Scientist: The target is a bacterial phage tail protein: MAAKNETLINGVQLTASAVALYTSPVNGAGTRVVAFTATNSSAGTETYTLHVVPSGGSADSTNVLVKAKSLITNEDDEPVAIINHLIPPGGTISVLASTTLTIAVRASGIEFT

The starting nanobody, numbered sequentially along its chain, is: QVQLQESGGGLVQAGGSLTLSCAVSGLTSSDALIGWFRQAPGKEREFVAAIEWLDGYTYYTDSVKGRFTISRDNAKNTVFLQMNSLKPEDTAVYYCAAEDPWDYFSIADPDKYDYWGQGTQVTVSS

Predicted complex (target, then binder):
Amino acid sequence: MAAKNETLINGVQLTASAVALYTSPVNGAGTRVVAFTATNSSAGTETYTLHVVPSGGSADSTNVLVKAKSLITNEDDEPVAIINHLIPPGGTISVLASTTLTIAVRASGIEFT
Amino acid sequence: QVQLQESGGGLVQAGGSLTLSCAVSGLTSSDALIGWFRQAPGKEREFVAAIEWLDGYTYYTDSVKGRFTISRDNAKNTVFLQMNSLKPEDTAVYYCAAEDPWDYFSIADPDKYDYWGQGTQVTVSS
């Protein structure tokens, strides 16, 4: 089994619908999230919602890790719920914001093969 | 069975305000999402705002944040879109839509909403 440091999400502004921003390789042994940052650079308070979705699944209440967590202008967050979380093969990190293009996220971790 | 009826559209000068209403009936679960979409001539329907029926969390497209507010009054089974600081670019037919039940992937996707109102015209003159 090999381990490789990876940028999982290379900086992106969120949309109001959840989007799979990272998919753990289907042929691998999963991914451990080492770091995750959400930052609100917009003029008003916004929220973000964070899911770890199993392969082939939907983002729903059974797989939410952070629900509508408020960030004021220029606030950042590193949610404890996803740090060291294992993303199964084919699973996703799926994230949304209350307003499109207000919150940016970045993540890094270790892919296992 | 889910029925949606919009009202409140009209002609308004730029910088003005309108309140759109959506009367909602026939929801089969409290786990519904009510959204507003708009369609300008020759364009695809675009997401404007949505609200969770049960928990009241709201979602917006960036071009309307700070100007538009979605809200609900569950006692009246009504969802509102308060539109302030209107611009000519806001001119469109505004549709109320429902997804029952819903998921987070489909909030801004018009193809995932199962129920639609007839639409109400909003015209913003310069």

Colleague: All structures and binding effects here are computed predictions, not measurements.

Scientist: The first trial is p.Tyr104Arg, in the binder's CDR3. The tyrosine packs against target His51, Ala59, Asp60 and Leu96, hydrogen-bonds to Lys67, and pairs its backbone with Ala18 and Ala59. What happens?

Colleague: The modelled interaction gets much weaker, with no reliable binding pose. Arginine probably fits poorly because it replaces a broad ring with a flexible chain and brings positive charge near target Lys67.

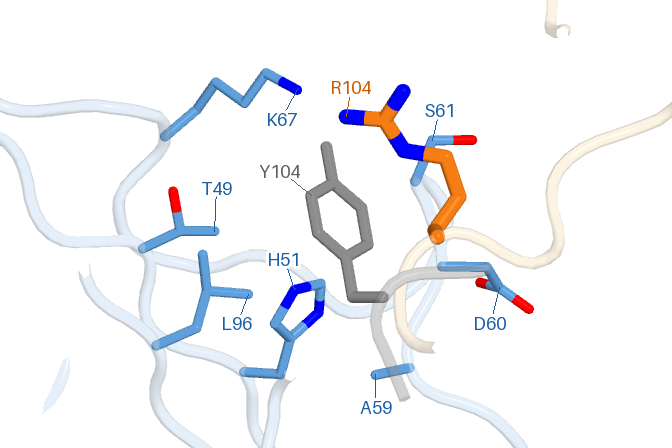
The p.Tyr104Arg variant laid onto the earlier pose near target His51, Lys67 and Leu96, with the old side chain gray, the new one orange and target residues blue. Throughout, dashed lines are the polar contacts of just the one model drawn; the discussion ignores those that don't recur across predictions.

Scientist: What about p.Tyr104Phe, at the same site?

Colleague: Again the modelled interaction weakens sharply, and the pose is uncertain. Only the hydroxyl is gone, which suggests that the ring's extra reach or polarity matters.

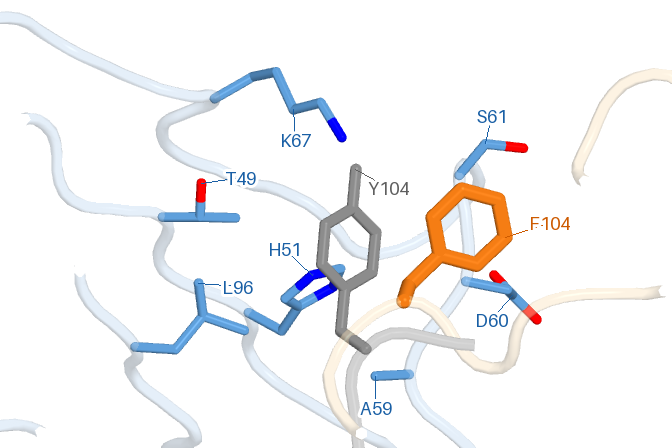
Binder p.Tyr104Phe near target His51, Asp60, Lys67 and Leu96.

Scientist: Next is p.Glu99Lys in CDR3, where the glutamate has no lasting contact with the target.

Colleague: The modelled interaction gets stronger, and this becomes the baseline. The lysine makes no steady contact either, though binder Ala108 now rests against target Ala16. The charge reversal may influence the loop's shape, but the contacts don't establish a cause.

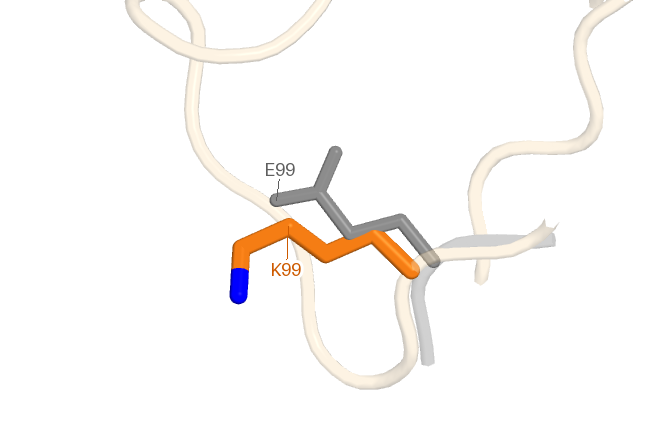
Binder p.Glu99Lys, with no target residue close enough to draw.

Scientist: Binder Asp103, also in CDR3, only grazes target Ser58 and Ala59. How does p.Asp103Val fare?

Colleague: It makes the modelled interaction far weaker and leaves no dependable pose. Such light contacts don't explain the loss. Perhaps the aspartate supports this version of the loop.

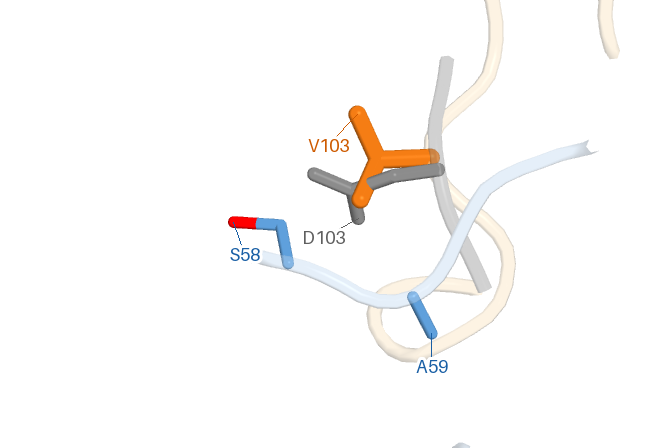
Binder p.Asp103Val beside target Ser58 and Ala59.

Scientist: And replacing that aspartate with a ring, p.Asp103Tyr?

Colleague: The modelled interaction is much weaker here too, without a clear placement on the target. Both substitutions remove a negative charge, which may matter to this baseline.

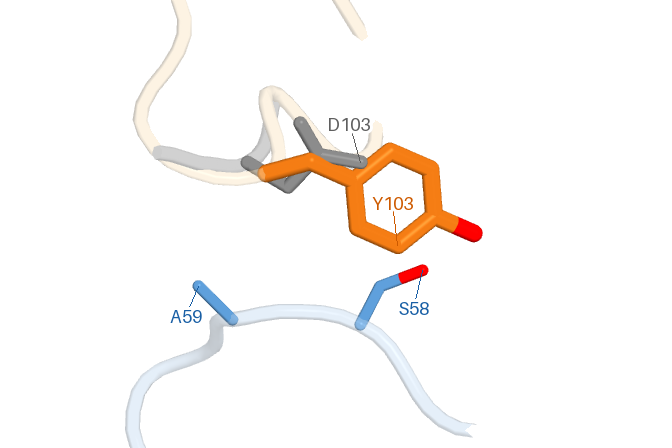
Binder p.Asp103Tyr beside target Ser58 and Ala59.

Scientist: Now p.Asp103Pro, p.Phe105Lys and p.Asp109Asn come together in CDR3. Besides Asp103's light contacts, Phe105 packs on target Ala18, Ser58 and Ala59 and makes a backbone hydrogen bond to Ser17, which binder Asp109 brushes.

Colleague: Together they greatly weaken the modelled interaction, and no convincing pose emerges. The loop becomes more positive and gains a backbone constraint from proline. Either could hurt, but no single mutation can be blamed.

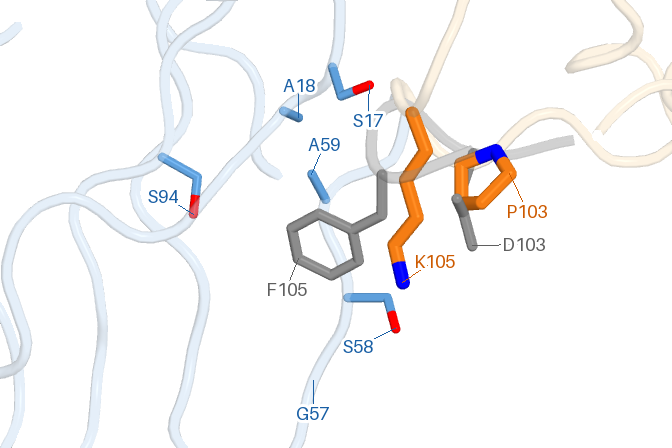
Binder p.Phe105Lys and p.Asp103Pro near target Ser17, Ala18, Ser58 and Ala59.

Scientist: What if that phenylalanine alone changes, with p.Phe105Ile?

Colleague: The modelled interaction gets weaker, and the pose is unresolved. Hydrophobicity alone seems insufficient. Isoleucine's branch next to the backbone may sit awkwardly against the target's loops.

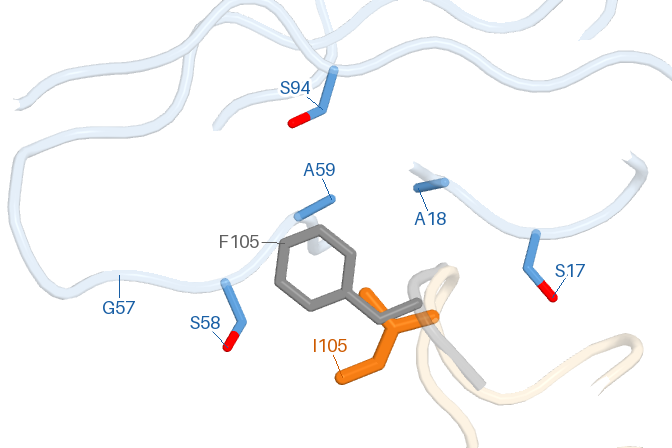
Binder p.Phe105Ile near target Ser17, Ala18, Ser58 and Ala59.

Scientist: In CDR2, binder Tyr59 lies against target Leu96 and Ser98. What does p.Tyr59Ser do?

Colleague: A much weaker modelled interaction results, with no trustworthy pose. Serine is probably too short to cover the surface that tyrosine reaches.

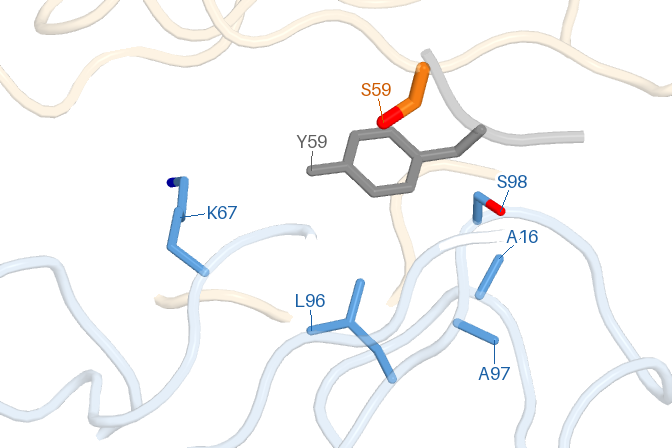
Binder p.Tyr59Ser near target Leu96, Ala97 and Ser98.

Scientist: Back in CDR3, Ser106 makes only glancing contact with target Ser17. What about p.Ser106Arg?

Colleague: The modelled interaction becomes far weaker, and the binder has no settled position. That small contact offers little explanation, though a long, positive side chain could disturb the neighboring binder residues that hold target Ser17.

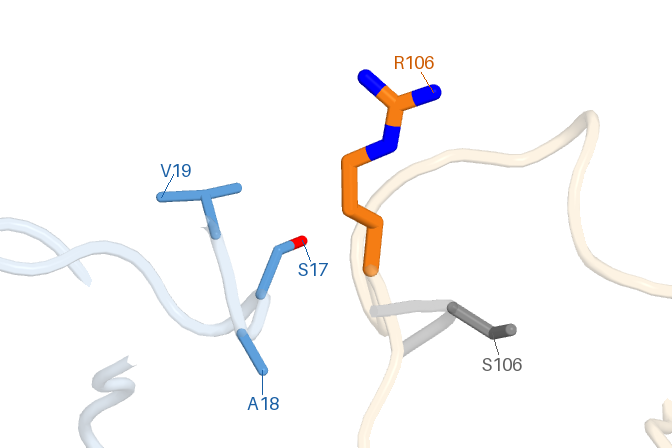
Binder p.Ser106Arg near target Ser17, Ala18 and Val19.

Scientist: The next trial combines p.Thr58Val, p.Tyr59Phe and p.Phe105Ala. In CDR2, Thr58 skims target Ser98 and Tyr59 covers Leu96 and Ser98, while binder Phe105 meets target Ser17, Ala18, Ser58 and Ala59.

Colleague: This set leaves the modelled interaction much weaker and the pose in doubt. It removes hydroxyls in CDR2 and a ring in CDR3, and this trial can't separate their effects.

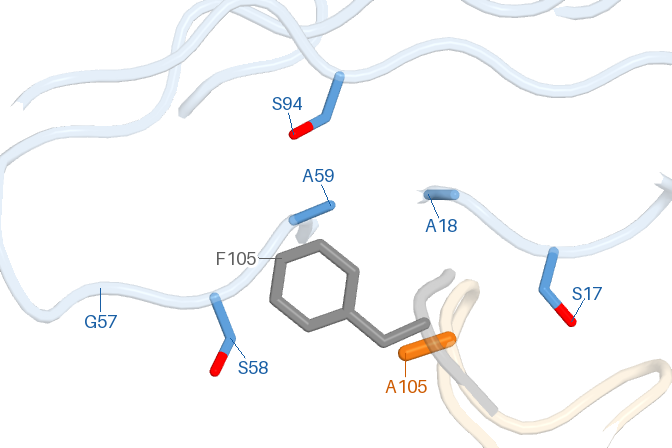
Binder p.Phe105Ala near target Ser17, Ala18, Ser58 and Ala59.

Scientist: How about p.Tyr104Trp? In this baseline the tyrosine packs on target Thr49, His51, Ala59, Asp60, Lys67 and Leu96, with its hydrogen bonds to Lys67, Ala18 and Ala59.

Colleague: The modelled interaction is essentially unchanged, so the baseline stays. Tryptophan keeps the packing and backbone bonds but loses the hydrogen bond to target Lys67. Elsewhere, binder Asp55 gains a salt bridge to that lysine, and binder Asp62 a hydrogen bond to target Thr100, which may compensate. The site seems to suit a large aromatic with a polar group.

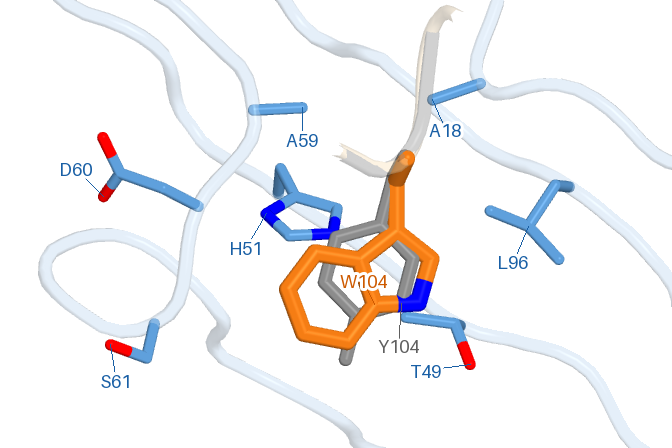
Binder p.Tyr104Trp near target Thr49, His51, Asp60 and Leu96.

Scientist: And p.Phe105Trp, enlarging the ring that lies on target Ala18, Ser58 and Ala59?

Colleague: That weakens the modelled interaction. Tryptophan retains those contacts and the backbone bond to target Ser17, and also reaches Gly57, but binder Lys65 loses its hydrogen bond to target Thr99. The added bulk may shift the binder slightly.

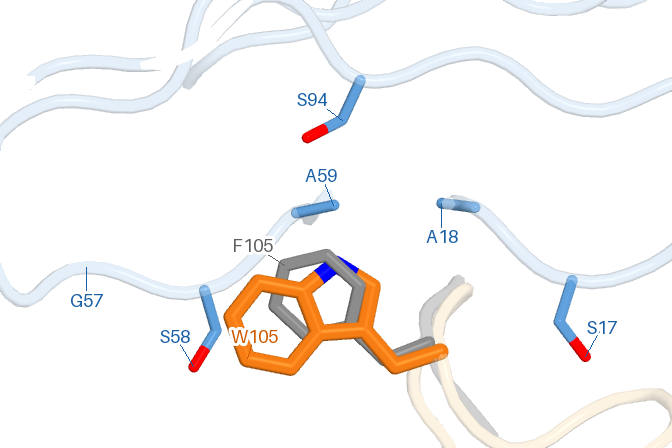
Binder p.Phe105Trp near target Ala18, Gly57, Ser58 and Ala59.

Scientist: What does p.Tyr59Phe do by itself, where tyrosine covers target Leu96 and Ser98?

Colleague: It is enough to make the modelled interaction much weaker, with no reliable pose. Since serine also fares poorly, ring and hydroxyl both appear to matter. The tyrosine shows no hydrogen bond to the target, so the hydroxyl's role is unexplained.

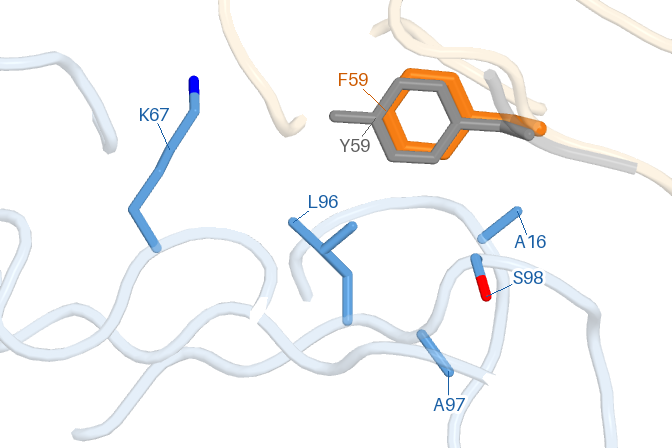
Binder p.Tyr59Phe near target Lys67, Leu96 and Ser98.

Scientist: Next, p.Phe105Glu puts an acid in place of the ring on target Ala18, Ser58 and Ala59.

Colleague: The modelled interaction gets much stronger, giving a new baseline. Glutamate preserves that packing and the backbone bond to target Ser17, and adds a hydrogen bond to the backbone of Ala59, while binder Tyr104 loses its own backbone bond there. The site probably rewards a side chain that both packs and accepts a hydrogen bond, which phenylalanine, isoleucine and tryptophan cannot readily do.

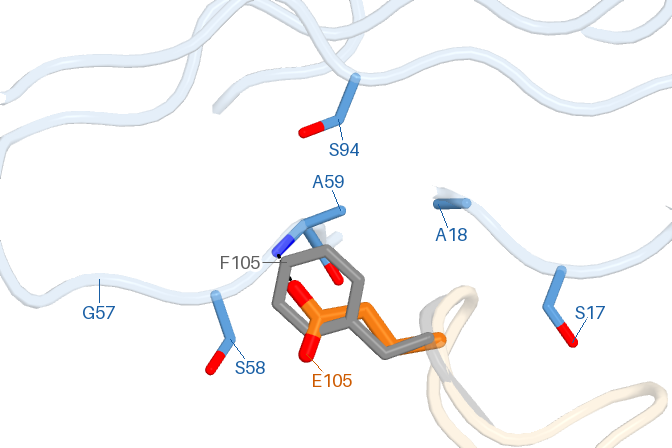
Binder p.Phe105Glu near target Ser17, Ala18, Ser58 and Ala59.

Scientist: Now take p.Asp103Val, p.Ser106Thr and p.Ala108Asp, all in CDR3. Asp103 grazes target Ala59, Ser106 grazes Ser17, and Ala108 touches target Ala16 and bonds through its backbone to Ser17.

Colleague: With these the modelled interaction strengthens greatly, and all three join the baseline. Binder Asp108 packs on target Ala16 and Ser17, hydrogen-bonding to their backbones and to the serine's side chain. Binder Val103 packs on target Ser58, Thr106 still only brushes Ser17, and binder Tyr104 regains its backbone bond to target Ala59.

The aspartate's bonds are a plausible contributor, but no mutation is isolated here. Val103 was harmful alone in an earlier baseline, so context matters. Perhaps the new acids make up for losing Asp103.

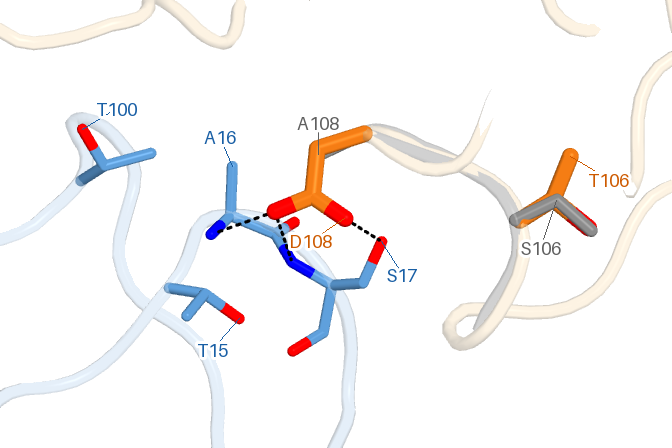
Binder p.Ala108Asp and p.Ser106Thr near target Thr15, Ala16, Ser17 and Thr100.

Scientist: What about p.Tyr104Phe, p.Ile107Leu and p.Asp108Ser together? Tyr104 occupies its site by target His51, Lys67 and Leu96. Binder Ile107, like Asp108, packs on target Ala16 and bonds through its backbone to Ser17.

Colleague: The modelled interaction turns far weaker, with no dependable pose. Phe104 was already unfavorable alone, and serine probably can't reproduce the aspartate's bonds, but each mutation's share is unknown.

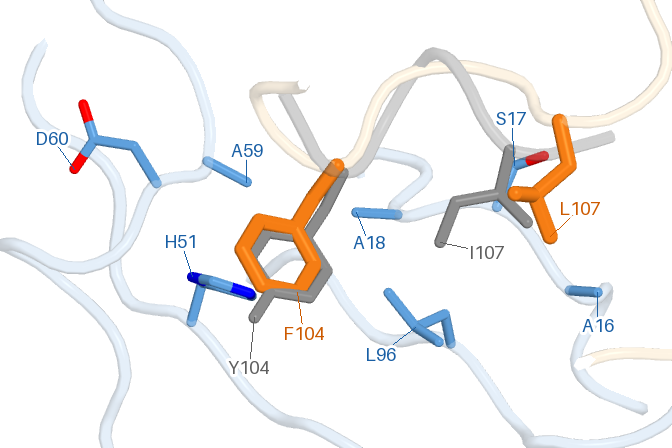
Binder p.Tyr104Phe and p.Ile107Leu near target Ala16, Ser17, His51 and Leu96.

Scientist: Which design comes out best overall?

Colleague: The one carrying p.Glu99Lys, p.Asp103Val, p.Phe105Glu, p.Ser106Thr and p.Ala108Asp. Its modelled interaction is much stronger than the starting design's, and its interface is confidently predicted.

Its sequence is: QVQLQESGGGLVQAGGSLTLSCAVSGLTSSDALIGWFRQAPGKEREFVAAIEWLDGYTYYTDSVKGRFTISRDNAKNTVFLQMNSLKPEDTAVYYCAAKDPWVYETIDDPDKYDYWGQGTQVTVSS

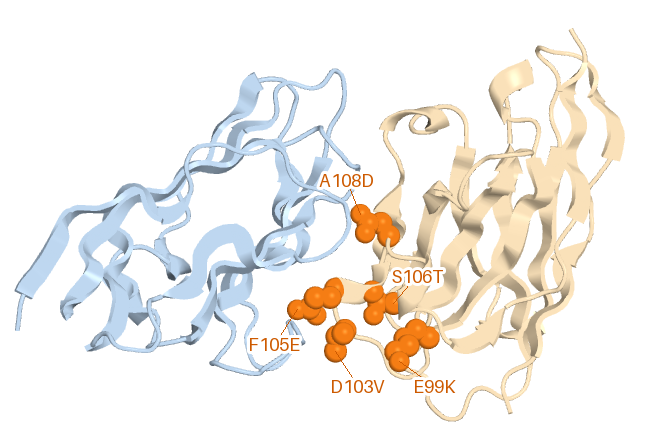
The whole final complex, with the target pale blue, the binder pale orange and side chains that differ from the start as orange spheres.

Scientist: So what does this target want from a binder?

Colleague: The predictions favor tyrosine or tryptophan at binder position 104, against target His51 and Leu96, and tyrosine at binder position 59, over target Leu96 and Ser98. They also favor acids that reach the backbone of the target's loops: Glu105 at target Ala59 and, with less direct evidence, Asp108 at target Ala16 and Ser17.

Other contacts persist without being tested individually. Binder Glu52 and Lys65 form salt bridges with target Lys67 and Glu46 respectively, binder Tyr60 pairs its backbone with target Ser98 and Thr100, and binder Ile107 packs on target Ala16.

The predictions argue against phenylalanine at binder positions 59 and 104, serine at 59, arginine at 104 or 106, and isoleucine or tryptophan at 105. Positions with little or no target contact still matter: they favor lysine at binder position 99, and valine at 103 only in the company of the other CDR3 changes.